Biochemist: This site on a DUF5067 domain-containing protein mixes exposed hydrophobic side chains with charged groups and open backbone. How does a small helical binder cover the greasy parts while satisfying the polar ones?

The target is: MYKKLFFIGASVLLLAACSAEETNTDTQDKESSVEVVESVQAETVVESSEETPENSMEIVLGQPMELGDYTVTFQSYSLGIDYDGVNALIINYDWVNNSEDTIAPFMSFTTKAFQDGVQTGDVFMVDGVDLGIGQSEVRPGATITGAQEIVAIDDLTKSLELEVEELFSFSGDAYTTILDLSTIE

The starting minibinder is: SEKMKKVERLFKELQERLRKTPETFMKAFNKLVEKGDVEGIRIVTLRNMALNIRDIRDFLRRA

Co-folded model of the target and the binder:
Amino acid sequence: MYKKLFFIGASVLLLAACSAEETNTDTQDKESSVEVVESVQAETVVESSEETPENSMEIVLGQPMELGDYTVTFQSYSLGIDYDGVNALIINYDWVNNSEDTIAPFMSFTTKAFQDGVQTGDVFMVDGVDLGIGQSEVRPGATITGAQEIVAIDDLTKSLELEVEELFSFSGDAYTTILDLSTIE
Amino acid sequence: SEKMKKVERLFKELQERLRKTPETFMKAFNKLVEKGDVEGIRIVTLRNMALNIRDIRDFLRRA
Repeated sequence: MYKKLFFIGASVLLLAACSAEETNTDTQDKESSVEVVESVQAETVVESSEETPENSMEIVLGQPMELGDYTVTFQSYSLGIDYDGVNALIINYDWVNNSEDTIAPFMSFTTKAFQDGVQTGDVFMVDGVDLGIGQSEVRPGATITGAQEIVAIDDLTKSLELEVEELFSFSGDAYTTILDLSTIE
Repeated sequence: SEKMKKVERLFKELQERLRKTPETFMKAFNKLVEKGDVEGIRIVTLRNMALNIRDIRDFLRRA
């Protein structure tokens, strides 16, 4: 029964459908501009992304981040350990659905972490974390509070750069910060 | 060409992310199966989907 849930892994089919829809829509609707955009944006973004994208804004605890039709406010950070002993940053956030659709926070934005310019791995299960809150659908205009996000930490002795972007945006606009992990419990 | 080499590098980076994330996902998934935690299984499965979407989006944006 549980193996059928994995094979029903409609998640895999849904991922392919999401990718195909997003890719096909962008490609079909922007064929003439894709070539121009690809030449300009891809090369420009790559060259400037080694440090921080030019459109970066700062992540500040308690201050709302505008990410498309969604507002995300990181409220606090804490440290945790995943099921396999990997260190993780736990991010507690609030989220507002300013869109016209019912959607869950986890489908609206994404968080990446870097140490020494290298993206950290992914984590899935951290004790004391309920990722299910951020997977709850939220009606247009509603707010959800106390949602949680997690990123891996590869080295507790180094700073951690966070980067937050709208999940379905190709703009490269991002909020970033550099955290001193020694100040976080 | 230079553009083709860039695309090949970016595609290898995407393949590595898509390979590595499934390994970590499967470890979490199998532990939750052992515990009979159906809600946990759903949660980590949905997270895996979102992370794969992120990685594919990043590849398409950079390519």

Structural biologist: All structures and effects of changes here are inferred from computed models rather than measured.

Biochemist: What happens with binder Lys31 to Tyr, Val44 to Ile and Asn48 to Phe?

Structural biologist: The modelled interface improves, and this becomes the working design. On the first helix, Tyr31 keeps target Tyr83 and adds Met125. On the second, both residues retain target Phe124, while Ile44 adds target Met125 and Phe48 reaches target Val12, Leu13 and Ala16. Broader hydrophobic coverage probably helps, though no single change can be credited.

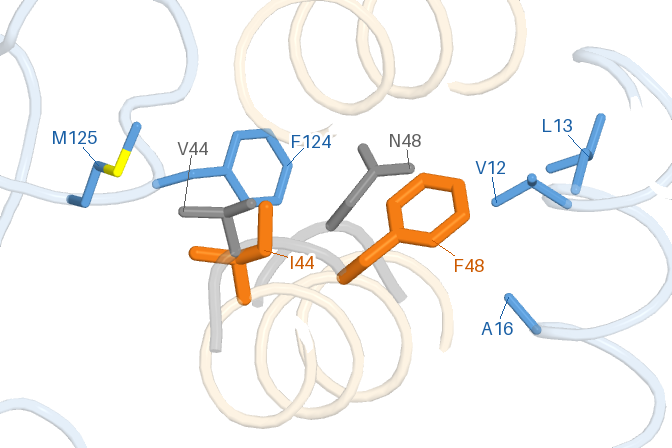
Asn48 to Phe and Val44 to Ile (old side chains gray, new orange), with target Val12, Leu13, Ala16, Phe124 and Met125 in blue. Each close-up shows one of several predicted models, with close polar atoms joined by dashes; some don't hold up in repeat predictions, and the text doesn't count them.

Biochemist: And Leu60 to Met?

Structural biologist: Predicted binding is about the same, so leucine stays. Either hydrophobic side chain rests against target Phe170 from near the second helix's end.

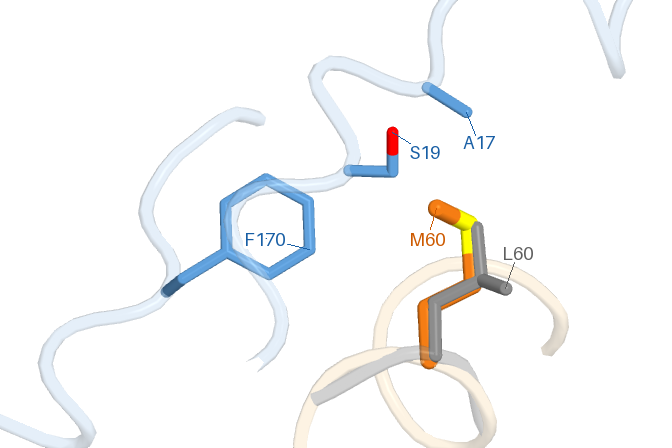
Leu60 to Met, with target Ala17, Ser19 and Phe170.

Biochemist: What about Phe48 to Tyr, Ile53 to Val and Arg61 to Lys?

Structural biologist: The set is computed to be neutral and is not kept. Tyr48 holds only target Phe124, while Val53 preserves packing with target Leu167 and Phe168. Lys61 still pairs with target Glu165, no longer sits near target Lys112, and bonds to the Ser171 backbone. Gains and losses may cancel.

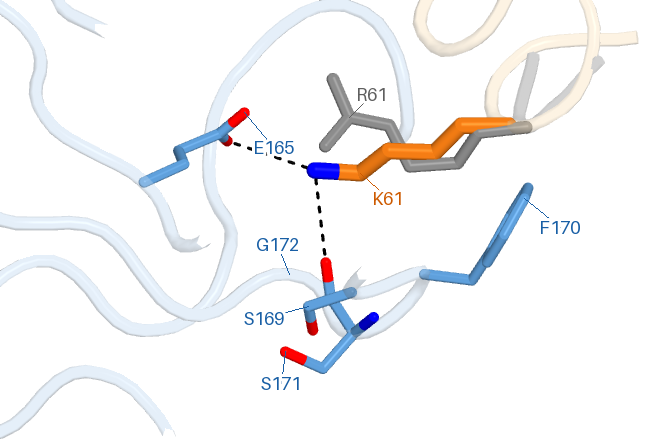
Arg61 to Lys, with target Glu165, Phe170 and Ser171.

Biochemist: Leu46 to Val, Asn52 to Asp and Arg57 to Lys?

Structural biologist: This mutant is predicted to bind far worse and is dropped. Leu46 had lain against target Phe106 and Gln135, Arg57 had paired with target Glu165, and Asn52 had no consistent partner. The mutant cannot be placed reliably, so its contacts cannot identify the cause.

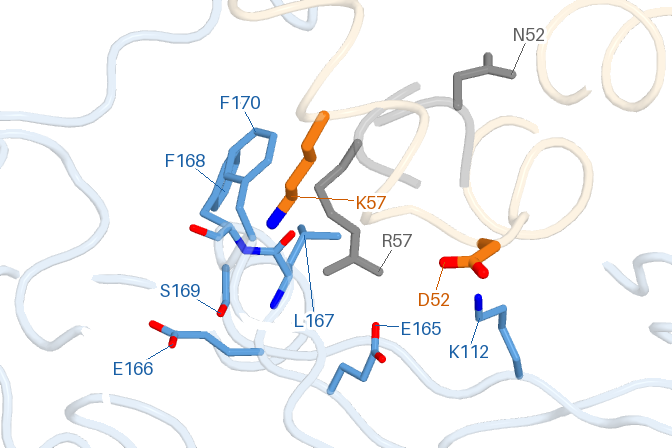
Arg57 to Lys and Asn52 to Asp, with target Lys112, Glu165 and Phe170.

Biochemist: And Arg57 to Lys alone?

Structural biologist: That is computed to be favorable and joins the working design. Lysine keeps target Glu165, Ser169 and Phe170, gives up backbone bonds to Glu166 and Leu167, and avoids positive Lys112. Binder Arg54 gains a bond to the target's Thr111 backbone. Reduced repulsion may contribute, and suspicion for the previous loss shifts to Val46 or Asp52.

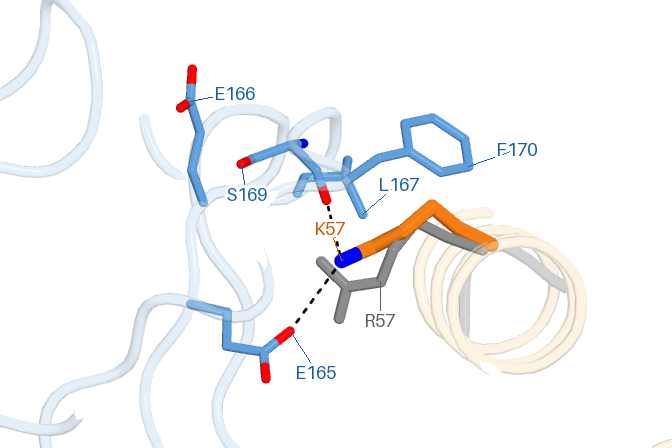
Arg57 to Lys, with target Glu165, Ser169 and Phe170.

Biochemist: How does Ile53 to Thr fare?

Structural biologist: The modelled interface holds level, and isoleucine remains. The smaller, more polar threonine still meets target Leu167 and Phe168, suggesting some latitude here.

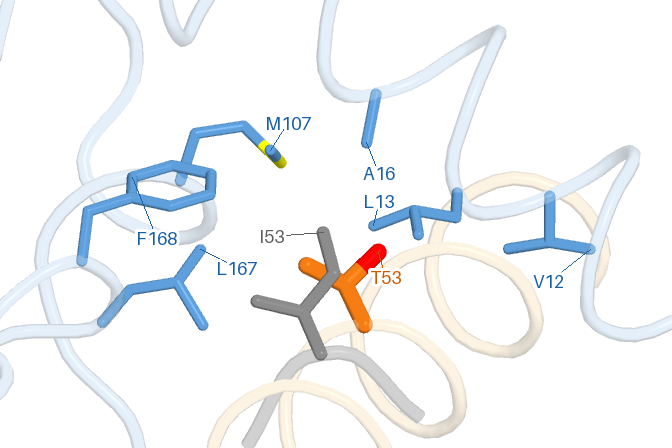
Ile53 to Thr, with target Leu167 and Phe168.

Biochemist: Leu46 to Lys?

Structural biologist: The modelled interface deteriorates sharply, so leucine stays. With no dependable placement, the new contacts are unknown. Leucine packed against target Phe106 and Gln135, and burying a charge there would plausibly cost too much lost hydration.

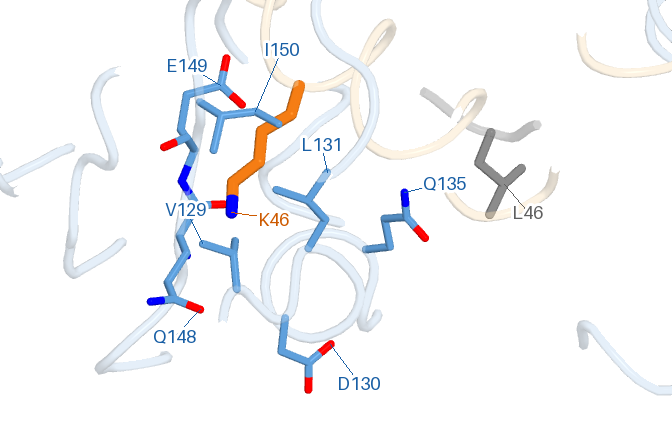
Leu46 to Lys, with target Leu131, Gln135 and Glu149.

Biochemist: What of Arg17 to Thr, Ala28 to Leu and Arg61 to Tyr?

Structural biologist: Together they are computed to be strongly unfavorable and are discarded. Previously, Arg17 formed a salt bridge with target Asp122, Ala28 sat against target Tyr83, and Arg61 touched target Phe170 and Gly172. Lost charge pairing or crowding could be responsible, but no trustworthy arrangement emerges to tell.

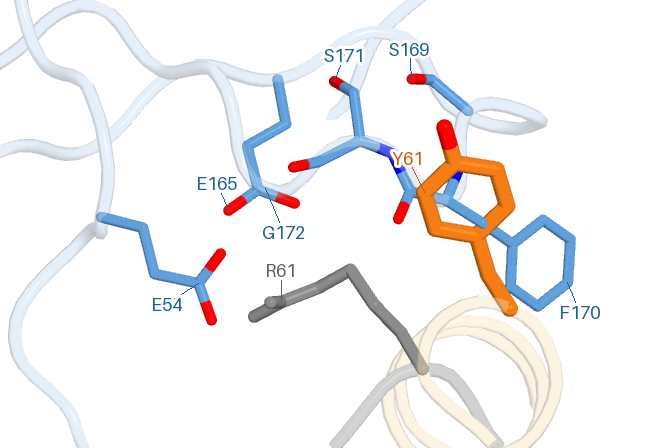
Arg61 to Tyr, with target Glu165, Phe170 and Gly172.

Biochemist: And Phe48 to His?

Structural biologist: Expected binding hardly moves, and phenylalanine is retained. In the current model its only steady partner is target Phe124, which histidine's ring also reaches.

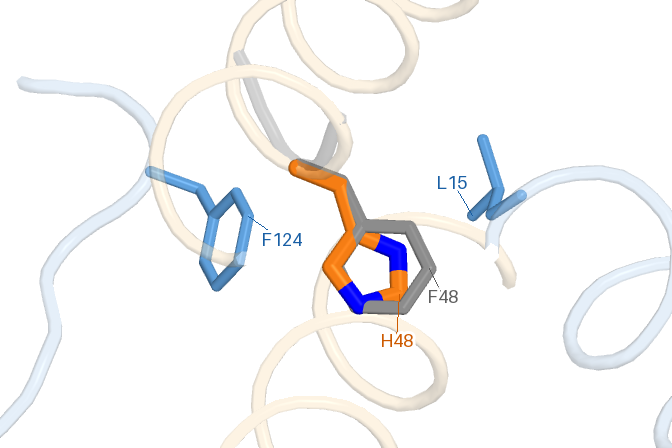
Phe48 to His, with target Leu15 and Phe124.

Biochemist: What does Glu13 to Tyr do on the first helix?

Structural biologist: The mutant is predicted to bind worse and is set aside. Glutamate had no regular partner, and tyrosine only grazes target Gln119. As the binder shifts, its Arg54 loses the bond to target Thr111 and its Arg62 approaches target Lys112, so the cost may be indirect.

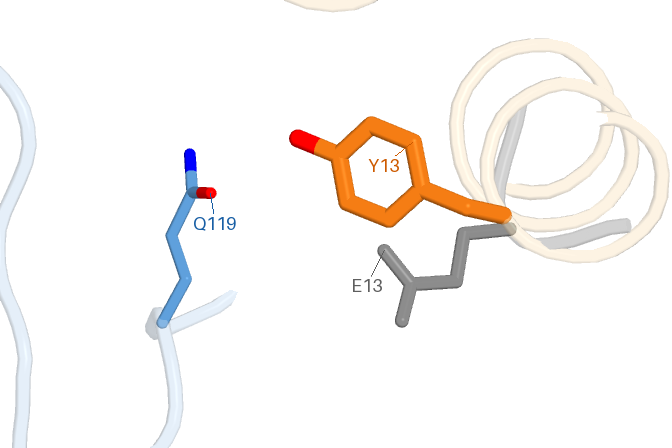
Glu13 to Tyr, with target Gln119.

Biochemist: Glu16 to Val?

Structural biologist: It is computed to be unfavorable, so glutamate stays. Neither residue engages the target consistently, leaving the result unexplained by contacts. Valine's weaker preference for helices is one possibility.

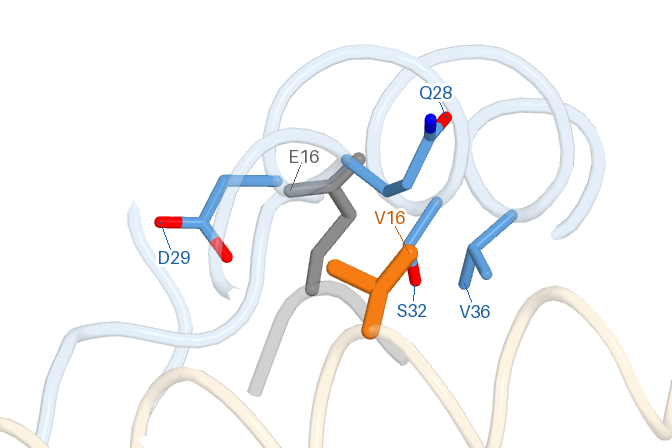
Glu16 to Val, with target Gln28, Asp29, Ser32 and Val36.

Biochemist: How about Thr21 to Arg, Phe48 to Tyr and Lys57 to Arg?

Structural biologist: Predicted binding is essentially unchanged, and the working design stands. Arg21 replaces a hydrogen bond to target Asp122 with a salt bridge, while binder Arg54 and Leu51 lose their hold on that aspartate. Tyr48 keeps target Phe124, and Arg57 regains backbone bonds to target Glu166 and Leu167. It looks like an even trade.

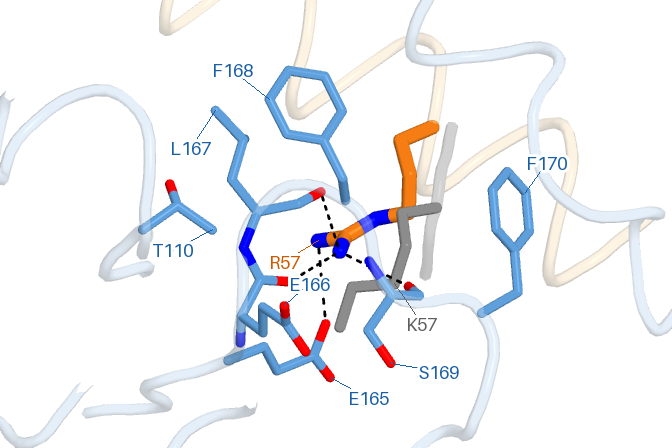
Lys57 to Arg, with target Glu165, Glu166, Leu167 and Ser169.

Biochemist: And Arg9 to Ile?

Structural biologist: The change is computed to be neutral and is not adopted. Salt bridges to target Glu50 and Glu51 give way to packing against target Thr44, suggesting that those charge pairs are dispensable.

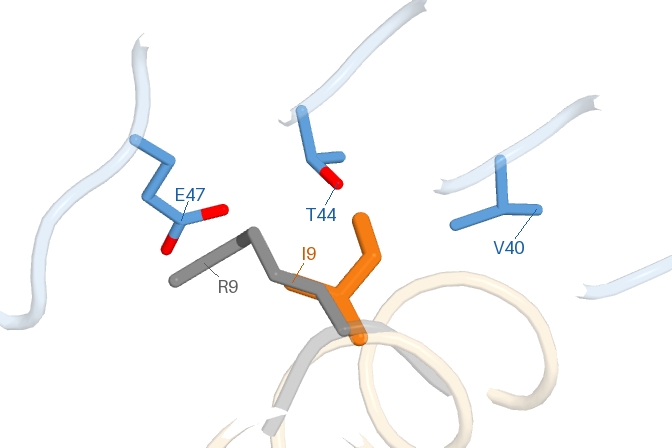
Arg9 to Ile, with target Val40, Thr44 and Glu47.

Biochemist: Glu16 to Thr, Arg19 to Ser and Thr45 to Ile?

Structural biologist: The modelled interface deteriorates, and none is kept. These positions lack lasting target contacts before and after, and binder Ile43 even gains packing with target Gln135. The contacts do not account for the decline.

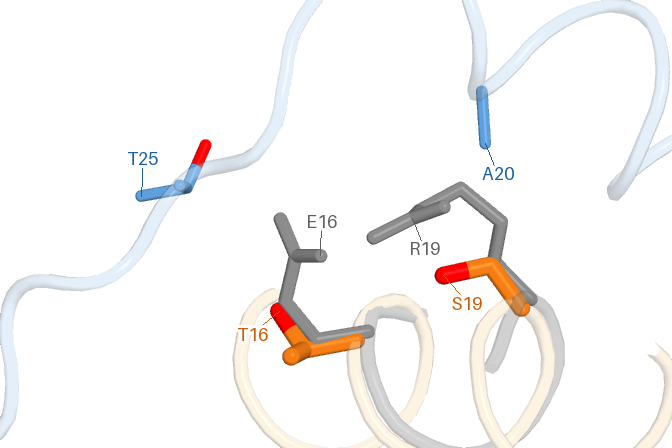
Arg19 to Ser and Glu16 to Thr, with target Ala20 and Thr25.

Biochemist: What about Glu16 to Gln, Arg17 to Lys and Phe48 to Tyr?

Structural biologist: Worse binding is predicted, so the working design stays. Gln16 just brushes target Val36, and Tyr48 keeps target Phe124. Lys17 hydrogen-bonds to target Gln119 but lacks arginine's bridge to Asp122, which also loses binder Arg54 and Leu51. Abandoning that aspartate may matter, though the changes are not separated.

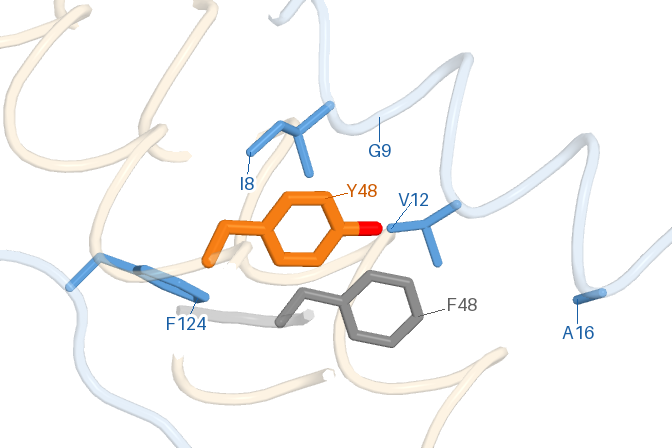
Phe48 to Tyr, with target Val12, Ala16 and Phe124.

Biochemist: Pro22 to Arg?

Structural biologist: This mutant is predicted to bind better and becomes the working design. Neither residue has a steady target partner, and the only new encounter puts binder Asp55 near like-charged target Asp122, which explains no gain. Proline lacks a backbone hydrogen-bond donor, so replacing it may regularize the first helix.

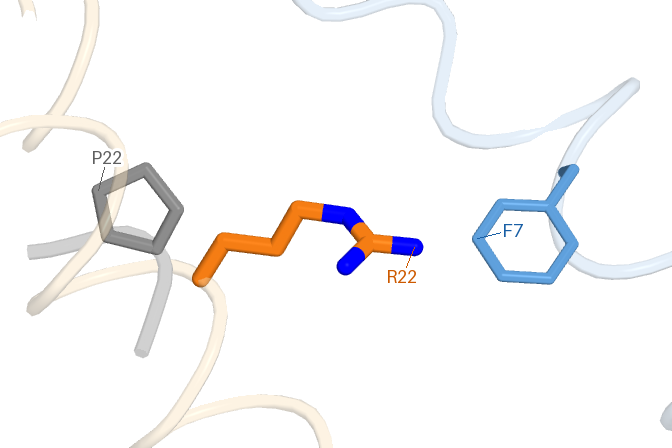
Pro22 to Arg, with target Phe7.

Biochemist: And Arg17 to Met, Met26 to Leu and Ala28 to Val?

Structural biologist: The combination is computed to be unfavorable and is left out. Met17 merely skims target Gln119, losing arginine's bridge to Asp122 and backbone bond to Thr120. Position 26 has no stable partner either way, while Val28 adds target Phe124 and Met125 but loses the backbone bond to target Tyr83. Extra packing apparently fails to repay the polar losses.

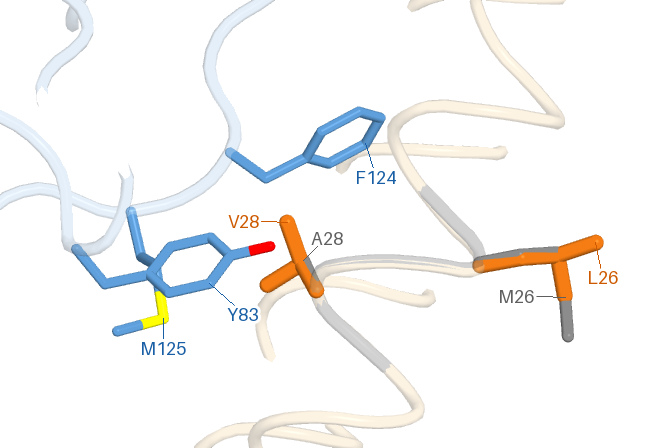
Ala28 to Val and Met26 to Leu, with target Tyr83, Phe124 and Met125.

Biochemist: Which design is best overall?

Structural biologist: The one carrying Pro22 to Arg, Lys31 to Tyr, Val44 to Ile, Asn48 to Phe and Arg57 to Lys. It is predicted to bind far better than the start, with a confidently modelled interface.

Its sequence is: SEKMKKVERLFKELQERLRKTRETFMKAFNYLVEKGDVEGIRIITLRFMALNIRDIKDFLRRA

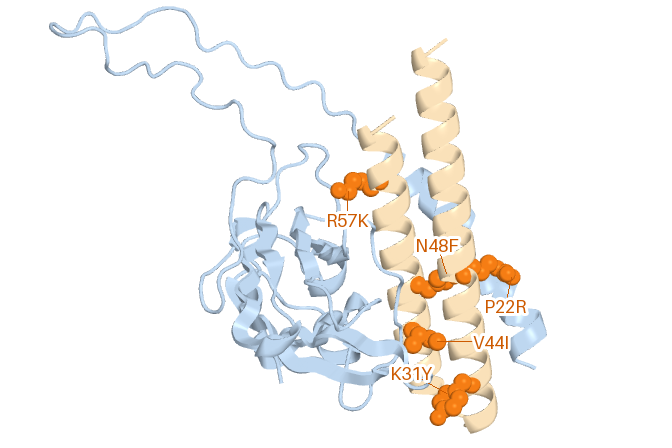
The final complex, with the target pale blue, the binder pale orange and the changed side chains as orange spheres.

Biochemist: So what does this target want from a binder?

Structural biologist: The predictions favor hydrophobic coverage edged with matched charges. Binder Tyr31, Ile44 and a ring at 48 cover target Tyr83, Met125 and Phe124, while binder Leu46 meets target Phe106. Binder positions 53 and 60 tolerate modest substitutions against target Leu167, Phe168 and Phe170.

Among the charges, binder Arg17 and Arg54 pair with target Asp122, binder Arg47 with target Glu149, and binder Lys57 with target Glu165, each also bonding to target backbone.

The models argue against lysine at binder position 46, proline at 22, tyrosine at 13 and valine at 16. Every mutant replacing Glu16 or Arg17 is predicted to bind worse, although Arg17 never changes alone. Even positions without steady contacts deserve care, perhaps because they shape the helices that present everything else.